# Side-chain preferences of a minibinder against a Bacillus barstar family protein

A tryptophan sits at the edge of a markedly acidic helix in the target, a barstar family protein from Bacillus. Together with nearby loops rich in aromatic residues, it forms the site addressed here by an 80-residue minibinder.

Target sequence: MIEIEQKIKTLNEPFVHLVITDEIYELTKINFKDTFKYILIDGKKCMDVESLFNEFSTKMEFPDYFGRNWSAFDECINDLSWLSAQGYVMFISDVDQVLVKEDKDFRILMGILYDCCEEWLQGREYGEFITIPCPFHIILHSNMKIGSHTISRLKQIGIEEIDIIK

Starting binder sequence: DSELRRVEEDFRRLMAAGKTDEALELLIESARRRFGLTEEERRELERVLSGERGNEIARARLILRAFYKFVSKVEARRAQ

Modelled complex:
Amino acid sequence: MIEIEQKIKTLNEPFVHLVITDEIYELTKINFKDTFKYILIDGKKCMDVESLFNEFSTKMEFPDYFGRNWSAFDECINDLSWLSAQGYVMFISDVDQVLVKEDKDFRILMGILYDCCEEWLQGREYGEFITIPCPFHIILHSNMKIGSHTISRLKQIGIEEIDIIK
Amino acid sequence: DSELRRVEEDFRRLMAAGKTDEALELLIESARRRFGLTEEERRELERVLSGERGNEIARARLILRAFYKFVSKVEARRAQ
């Protein structure tokens, strides 16, 4: 867990990390800077698209006008003007449960999440909202028993290089 | 710029309604009104916006990013 603490503060790849552990409580003890936002997503509440939109909109405080579709989701996660911080860490527990019946939507989600990290890395100088480069890291979690299944699922959707942290 | 703000609002509304082709045409016409488009510039803009449209979903954020990059490039070129 000490290695993950160092990684989540950087503007260097990788930005998405897979932690396979039965000791999920140790992930809640990670020391974050006071200026960082730590976002806790419960993967067990994200088993279908509507539930996922509920969990993300609640935990990331999406505005009331959130349109509840993937394009609107992409807009919100790359805006966060209502949740200003010098860095973001998104923890997704039990990622094996996320969109468990919908592999197409899981691929869309992961694509948006990886793109999100890159967008925050570069910053934005267009449209209504200007952002400066900002670290945005995602910690995916899976239990030991199902870790190999989680790795396989990520590879199946095209993620060949997975940063696995022990 | 109140005109670009109105265009962006209308673009997002059309995208939310699933009217992607209309949304892209709105951006093209906005650029035409703002500084005019040569035939070459119009073809370039159409390629850029179509390329950001995506295979599975149209992502409004990416389309707008490409549009504003195009606008900035043309305005910089003509300011010289």

All structures are computed, and each change in binding is a model's judgement of the interface rather than a measurement. Every candidate is made from, and compared with, the best design so far, called the reference. Mutations always belong to the binder, which initially meets the target through helix 1, helix 4 and the loop preceding helix 4.

## I57Q, R65F and Y68R

Loop residue I57 rests on target W70 and I108. In helix 4, R65 forms a salt bridge with target E119, and Y68 lies against target Y126 and G127. Predicted binding deteriorates after the three mutations.

The candidate has no reliable placement, so its contacts cannot be read. Exchanging hydrophobic side chains for polar ones while removing a charge pair plausibly mismatches the surface.

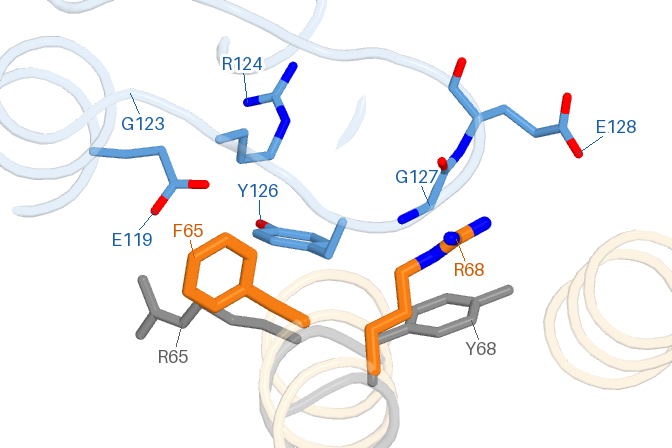
R65F and Y68R laid onto the earlier pose near target E119, Y126 and G127, with old side chains in gray, new ones in orange and target residues in blue. Dashes in these pictures mark polar contacts in a single prediction; the text follows the consensus of the predictions, so the two can differ.

## R59Y, R61H and Y68F

Loop residue R59 pairs with target D74 and D115 and touches I112. In helix 4, R61 pairs with target D74 and E119 and also contacts N78 and E75, while Y68 meets target Y126 and G127. These mutations leave the predicted hold on the target far tighter, and the candidate becomes the reference.

The binder shifts. Y59 lies against target D74, H61 touches target E119 and makes a backbone hydrogen bond with Y126, and F68 covers target G127. Binder D1 and E8 gain hydrogen bonds with target E128, easing an unfavorable approach between the E8 and E128 charges, and binder R5 reaches target F129. Since several salt bridges disappear, the gain probably reflects a better overall fit, attributable to no single mutation.

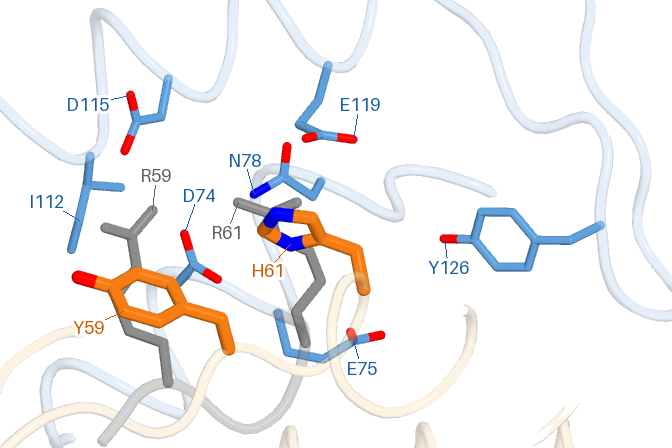
R61H and R59Y beside target D74, D115, E119 and Y126.

## I57V and H61R

I57 now touches target W70 and S71, and H61 engages target E119 and Y126. With valine and arginine in their places, the binder is expected to bind far less avidly.

No dependable pose emerges. Valine is one carbon shorter than isoleucine and may fill the space beside the tryptophan poorly, but this candidate alone cannot separate the two mutations.

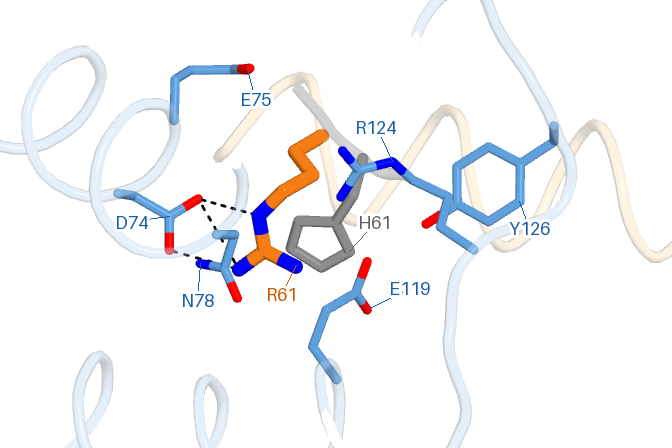
H61R among target D74, N78, E119 and Y126.

## E9L and R65K

E9, in helix 1, lies against target F129, while R65 pairs with target E119 and leans on Y126. The predicted affinity conferred by these mutations exceeds that of the reference, and both are carried forward.

L9 keeps the contact with target F129, and K65 keeps target Y126 but loses the salt bridge. Binder R12 also settles against target D79. Leucine is a more natural neighbor for a phenyl ring than glutamate is, which may explain the gain, although neither mutation is tested alone.

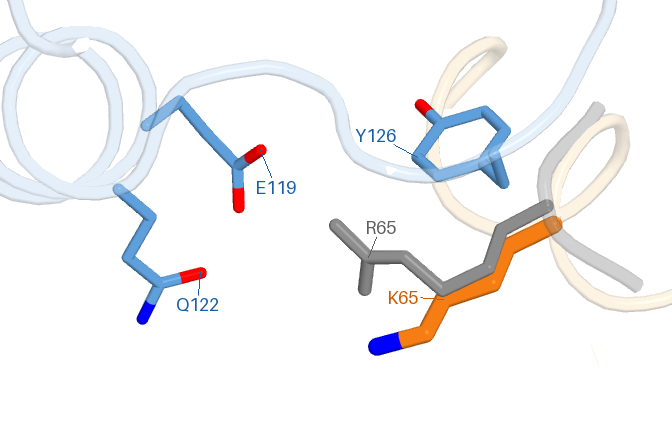
R65K near target E119, Q122 and Y126.

## D1E, L4R and E56I

At the binder's amino terminus, D1 makes a backbone hydrogen bond with target E128, and L4 rests on the same residue. Loop residue E56 pairs with target K104. Owing to these mutations, the modelled complex weakens greatly.

R4 gains a salt bridge with target E128, but E1 and I56 make no lasting contact, and binder F68 leaves E128. The new charge pair apparently cannot offset these losses.

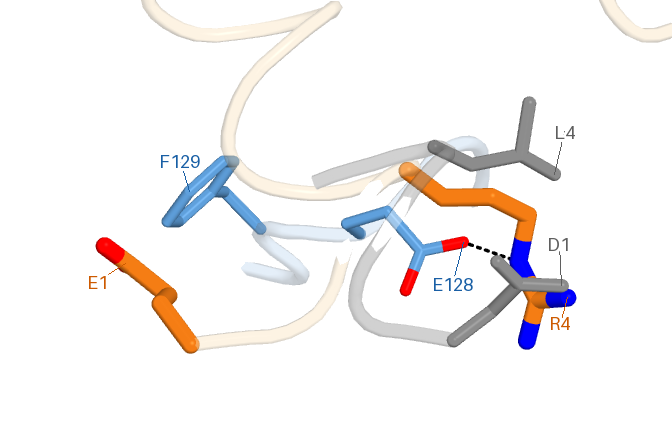
L4R and D1E near target E128 and F129.

## R13M, M15K and A16V

In helix 1, R13 and A16 touch target Y65, A16 also forms a backbone-to-backbone hydrogen bond with target G67, and M15 lies against target E75. With the mutations in place, the binder is predicted to underperform the reference by a wide margin.

Its position on the target becomes uncertain. A hydrogen bond between backbones requires close approach, which a branched valine could obstruct, though the other mutations may contribute.

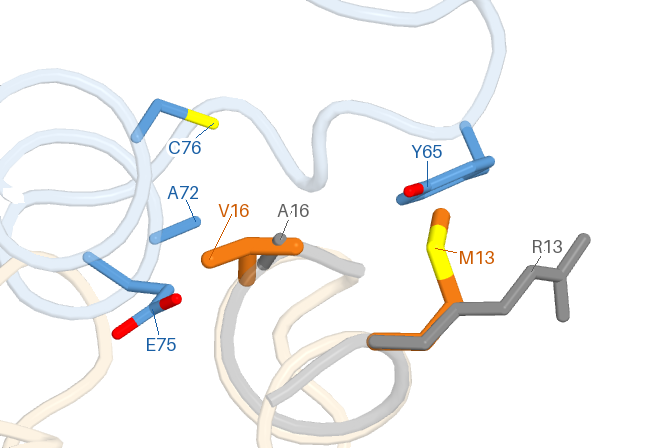
A16V and R13M laid onto the earlier pose near target Y65, A72 and E75.

## R5K and R12E

R5 hydrogen-bonds to the backbone of target E128 and lies against F129. R12 forms salt bridges with target E75 and D79, close to the like charge of R124. Computed binding deteriorates sharply after the two mutations.

The model finds no convincing arrangement. Charge reversal at position 12 is the likelier cause, since it would put a carboxylate against acidic partners.

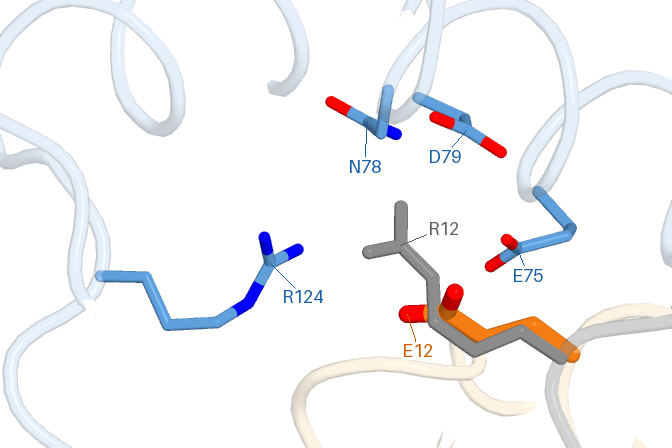
R12E laid onto the earlier pose near target E75, D79 and R124.

## A60L and L64M

In helix 4, A60 sits against target E75, and L64 only grazes target Y126. The mutations leave the predicted hold much looser than that of the reference.

The complex cannot be placed with confidence. An alanine already touching the target may leave too little room for leucine, although the methionine's role is unresolved.

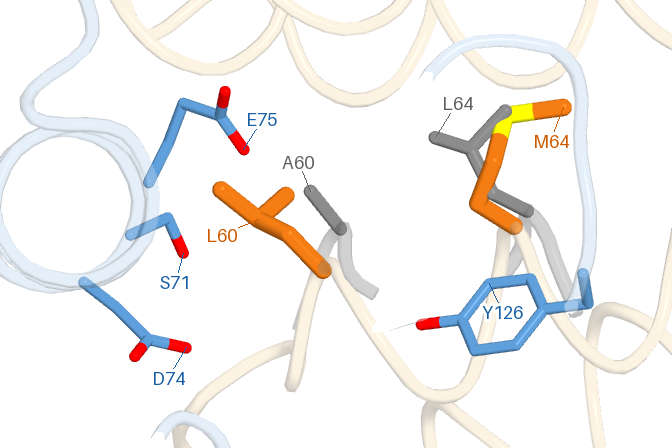
A60L and L64M near target S71, E75 and Y126.

## R5W, A17V and K65F

R5 engages target E128 and F129, A17 touches target Y65, and K65 leans on target Y126. With three more hydrophobic side chains here, the model suggests that the binder may well bind far less avidly.

No trustworthy pose is obtained. Each replacement is bulkier, so crowding is plausible, and tryptophan may not reproduce the arginine's hydrogen bond.

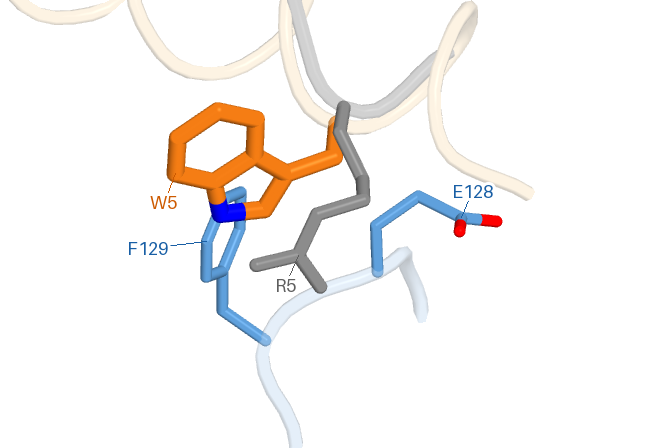
R5W laid onto the earlier pose beside target E128 and F129.

## R5W, A60H and H61A

Besides R5 at target E128 and F129, this candidate alters A60, against target E75, and H61, which hydrogen-bonds with target E119 and Y126. Its predicted affinity trails the reference by far.

Again the placement is unresolved. Enlarging position 60 has now twice accompanied a large loss, as has R5W, and alanine at 61 has no side-chain group to offer target E119. Any of these could be responsible.

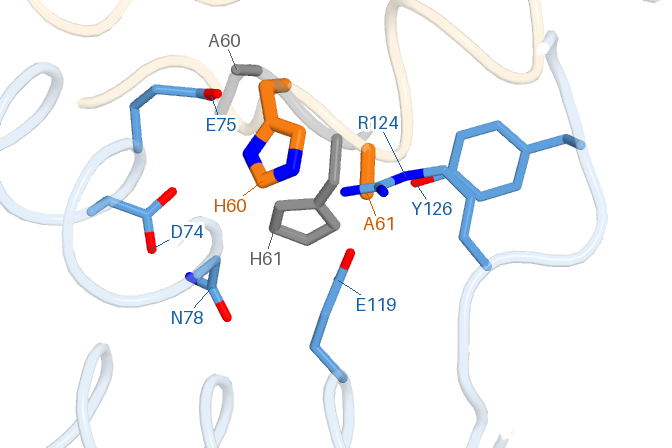
A60H and H61A near target D74, E75, E119 and Y126.

## R13A, A58S and H61T

R13 rests on target Y65, loop residue A58 makes a backbone hydrogen bond with target S71, and H61 spans target E119 and Y126. With these mutations, the computed complex weakens considerably.

S58 preserves its bond, but A13 no longer reaches the target, and T61 retains only a hydrogen bond to target E119. Binder L4 and E8 also slip from target E128. The shorter side chains at 13 and 61 may let the binder drift, and new contacts elsewhere do not appear to compensate.

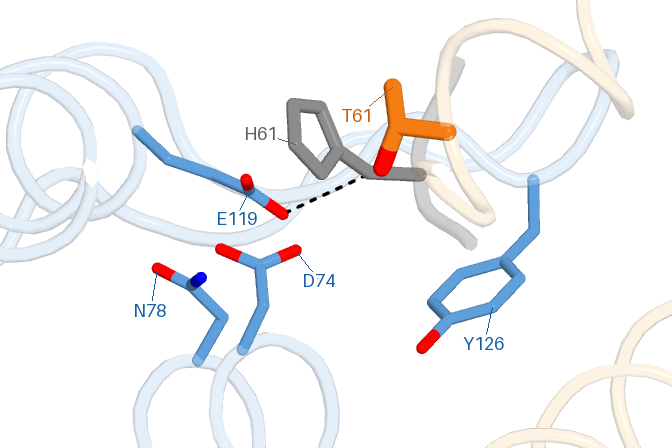
H61T near target D74, E119 and Y126.

## S2P and H61R

S2, at the start of helix 1, has no persistent target contact, whereas H61 engages target E119 and Y126. With both mutations in place, the binder appears in the prediction to roughly match the reference, which is retained.

P2 stays clear of the target. R61 gives up target Y126 but pairs with D74, D115 and E119, apparently an even exchange. This tolerance points toward I57V as the cause of the earlier loss with H61R, although the reference has since changed.

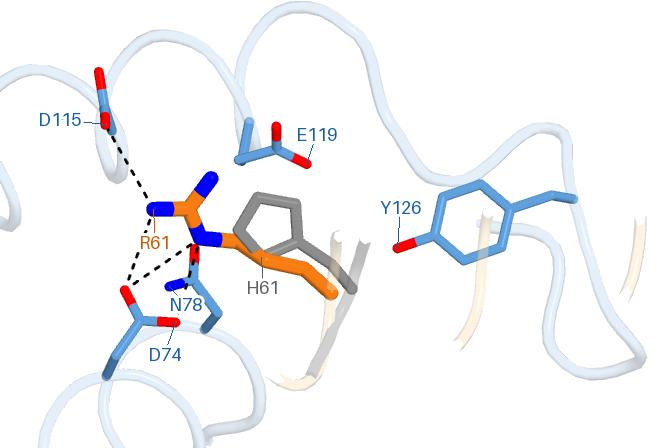
H61R among target D74, D115, E119 and Y126.

## M15Y and I57E

M15 lies against target E75, and I57 against target W70 and I108. Predicted binding deteriorates greatly after these mutations.

Y15 keeps its contact, but E57 leaves target W70 and merely brushes I108. Its binder neighbors E56 and A58 lose target K104 and S71, respectively. A carboxylate probably suits this hydrophobic patch poorly and unsettles the loop.

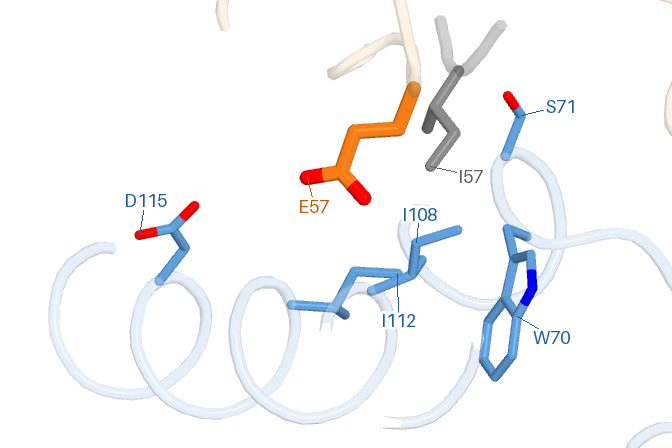
I57E near target W70, S71 and I108.

## R5K, E8Y and E56R

R5 and E8 both hydrogen-bond to the backbone of target E128 and touch F129, while E56 pairs with target K104. The mutations leave the modelled hold looser.

K5 and Y8 still touch target F129, and Y8 adds Y126, but both lose their hydrogen bonds, and R56 has no stable partner. Added aromatic contact seems insufficient to replace these polar interactions. That a pose survives with R5K supports the earlier suspicion of R12E.

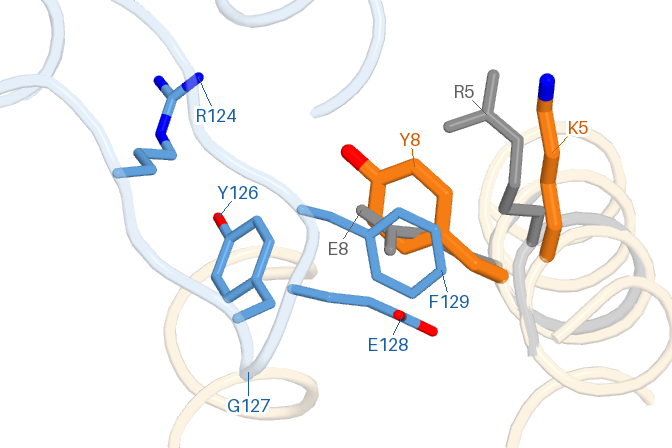
E8Y and R5K near target Y126, E128 and F129.

## E8V and A17P

E8 engages target F129 and the E128 backbone, and A17 touches target Y65. With these helix 1 mutations, the binder is expected to bind much less avidly.

No reliable complex results. Valine cannot make the glutamate's side-chain hydrogen bond, and proline may distort the helix where it meets the target.

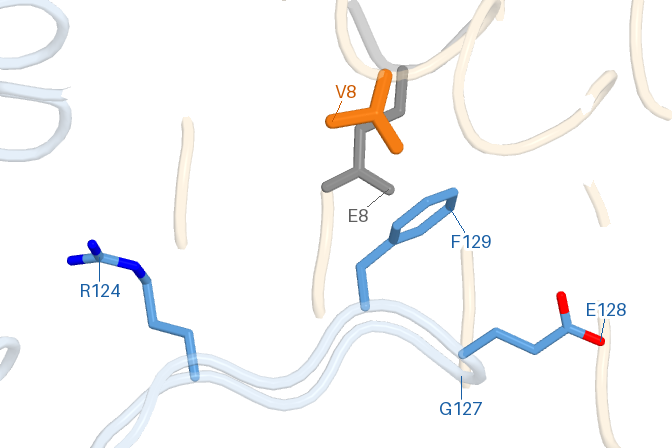
E8V laid onto the earlier pose near target E128 and F129.

## Y59S, H61R and S72D

Y59 lies against target D74, H61 engages target E119 and Y126, and S72, in helix 4, has no regular target contact. The predicted affinity conferred by the mutations about equals that of the reference, which stays in place.

S59 only skims target D74, and D72 remains unengaged. R61 pairs with target E119, touches Y126 and hydrogen-bonds to Q122, while binder E56 switches from target K104 to R107. The tyrosine at 59 thus seems dispensable, at least alongside R61.

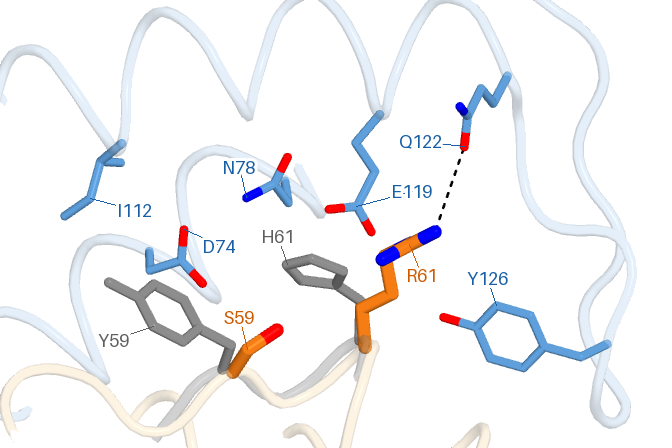
H61R and Y59S near target D74, E119, Q122 and Y126.

## The resulting design

The best design carries R59Y, R61H and Y68F together with E9L and R65K. Its interface is modelled with confidence, and it is predicted to bind far better than the starting binder.

Final binder sequence: DSELRRVELDFRRLMAAGKTDEALELLIESARRRFGLTEEERRELERVLSGERGNEIAYAHLILKAFFKFVSKVEARRAQ

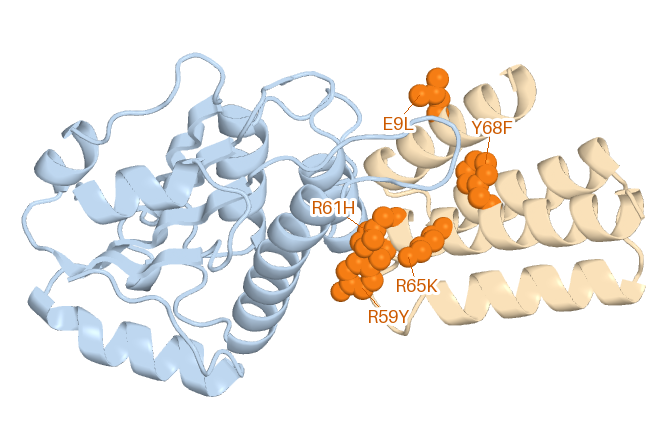
The final complex, with the target in pale blue, the binder in pale orange and side chains that differ from the start as orange spheres.

## What the target asks of a binder

Because every candidate combines mutations, these preferences are inferences. In helix 1, the predictions favor R5 and E8 for hydrogen bonding to the backbone of target E128, leucine at 9 beside target F129, and R12 between target E75 and D79. Near target Y65, they favor keeping R13 and the small alanines at 16 and 17.

In the loop and helix 4, they favor an acidic residue at 56 facing target K104 or R107, isoleucine at 57 on target W70 and I108, and alanine at 60. Position 61 accepts histidine or arginine, either of which reaches target E119, while K65 and F68 line the target loop from Y126 to E128. Positions 2, 59 and 72 appear more permissive.

The predictions argue against a polar or shorter residue at 57, an acid at 12, added bulk at 16, 17 or 60, a short side chain at 61 and phenylalanine at 65. Despite the acidity of the site, close fit and backbone hydrogen bonds appear to matter more than additional salt bridges.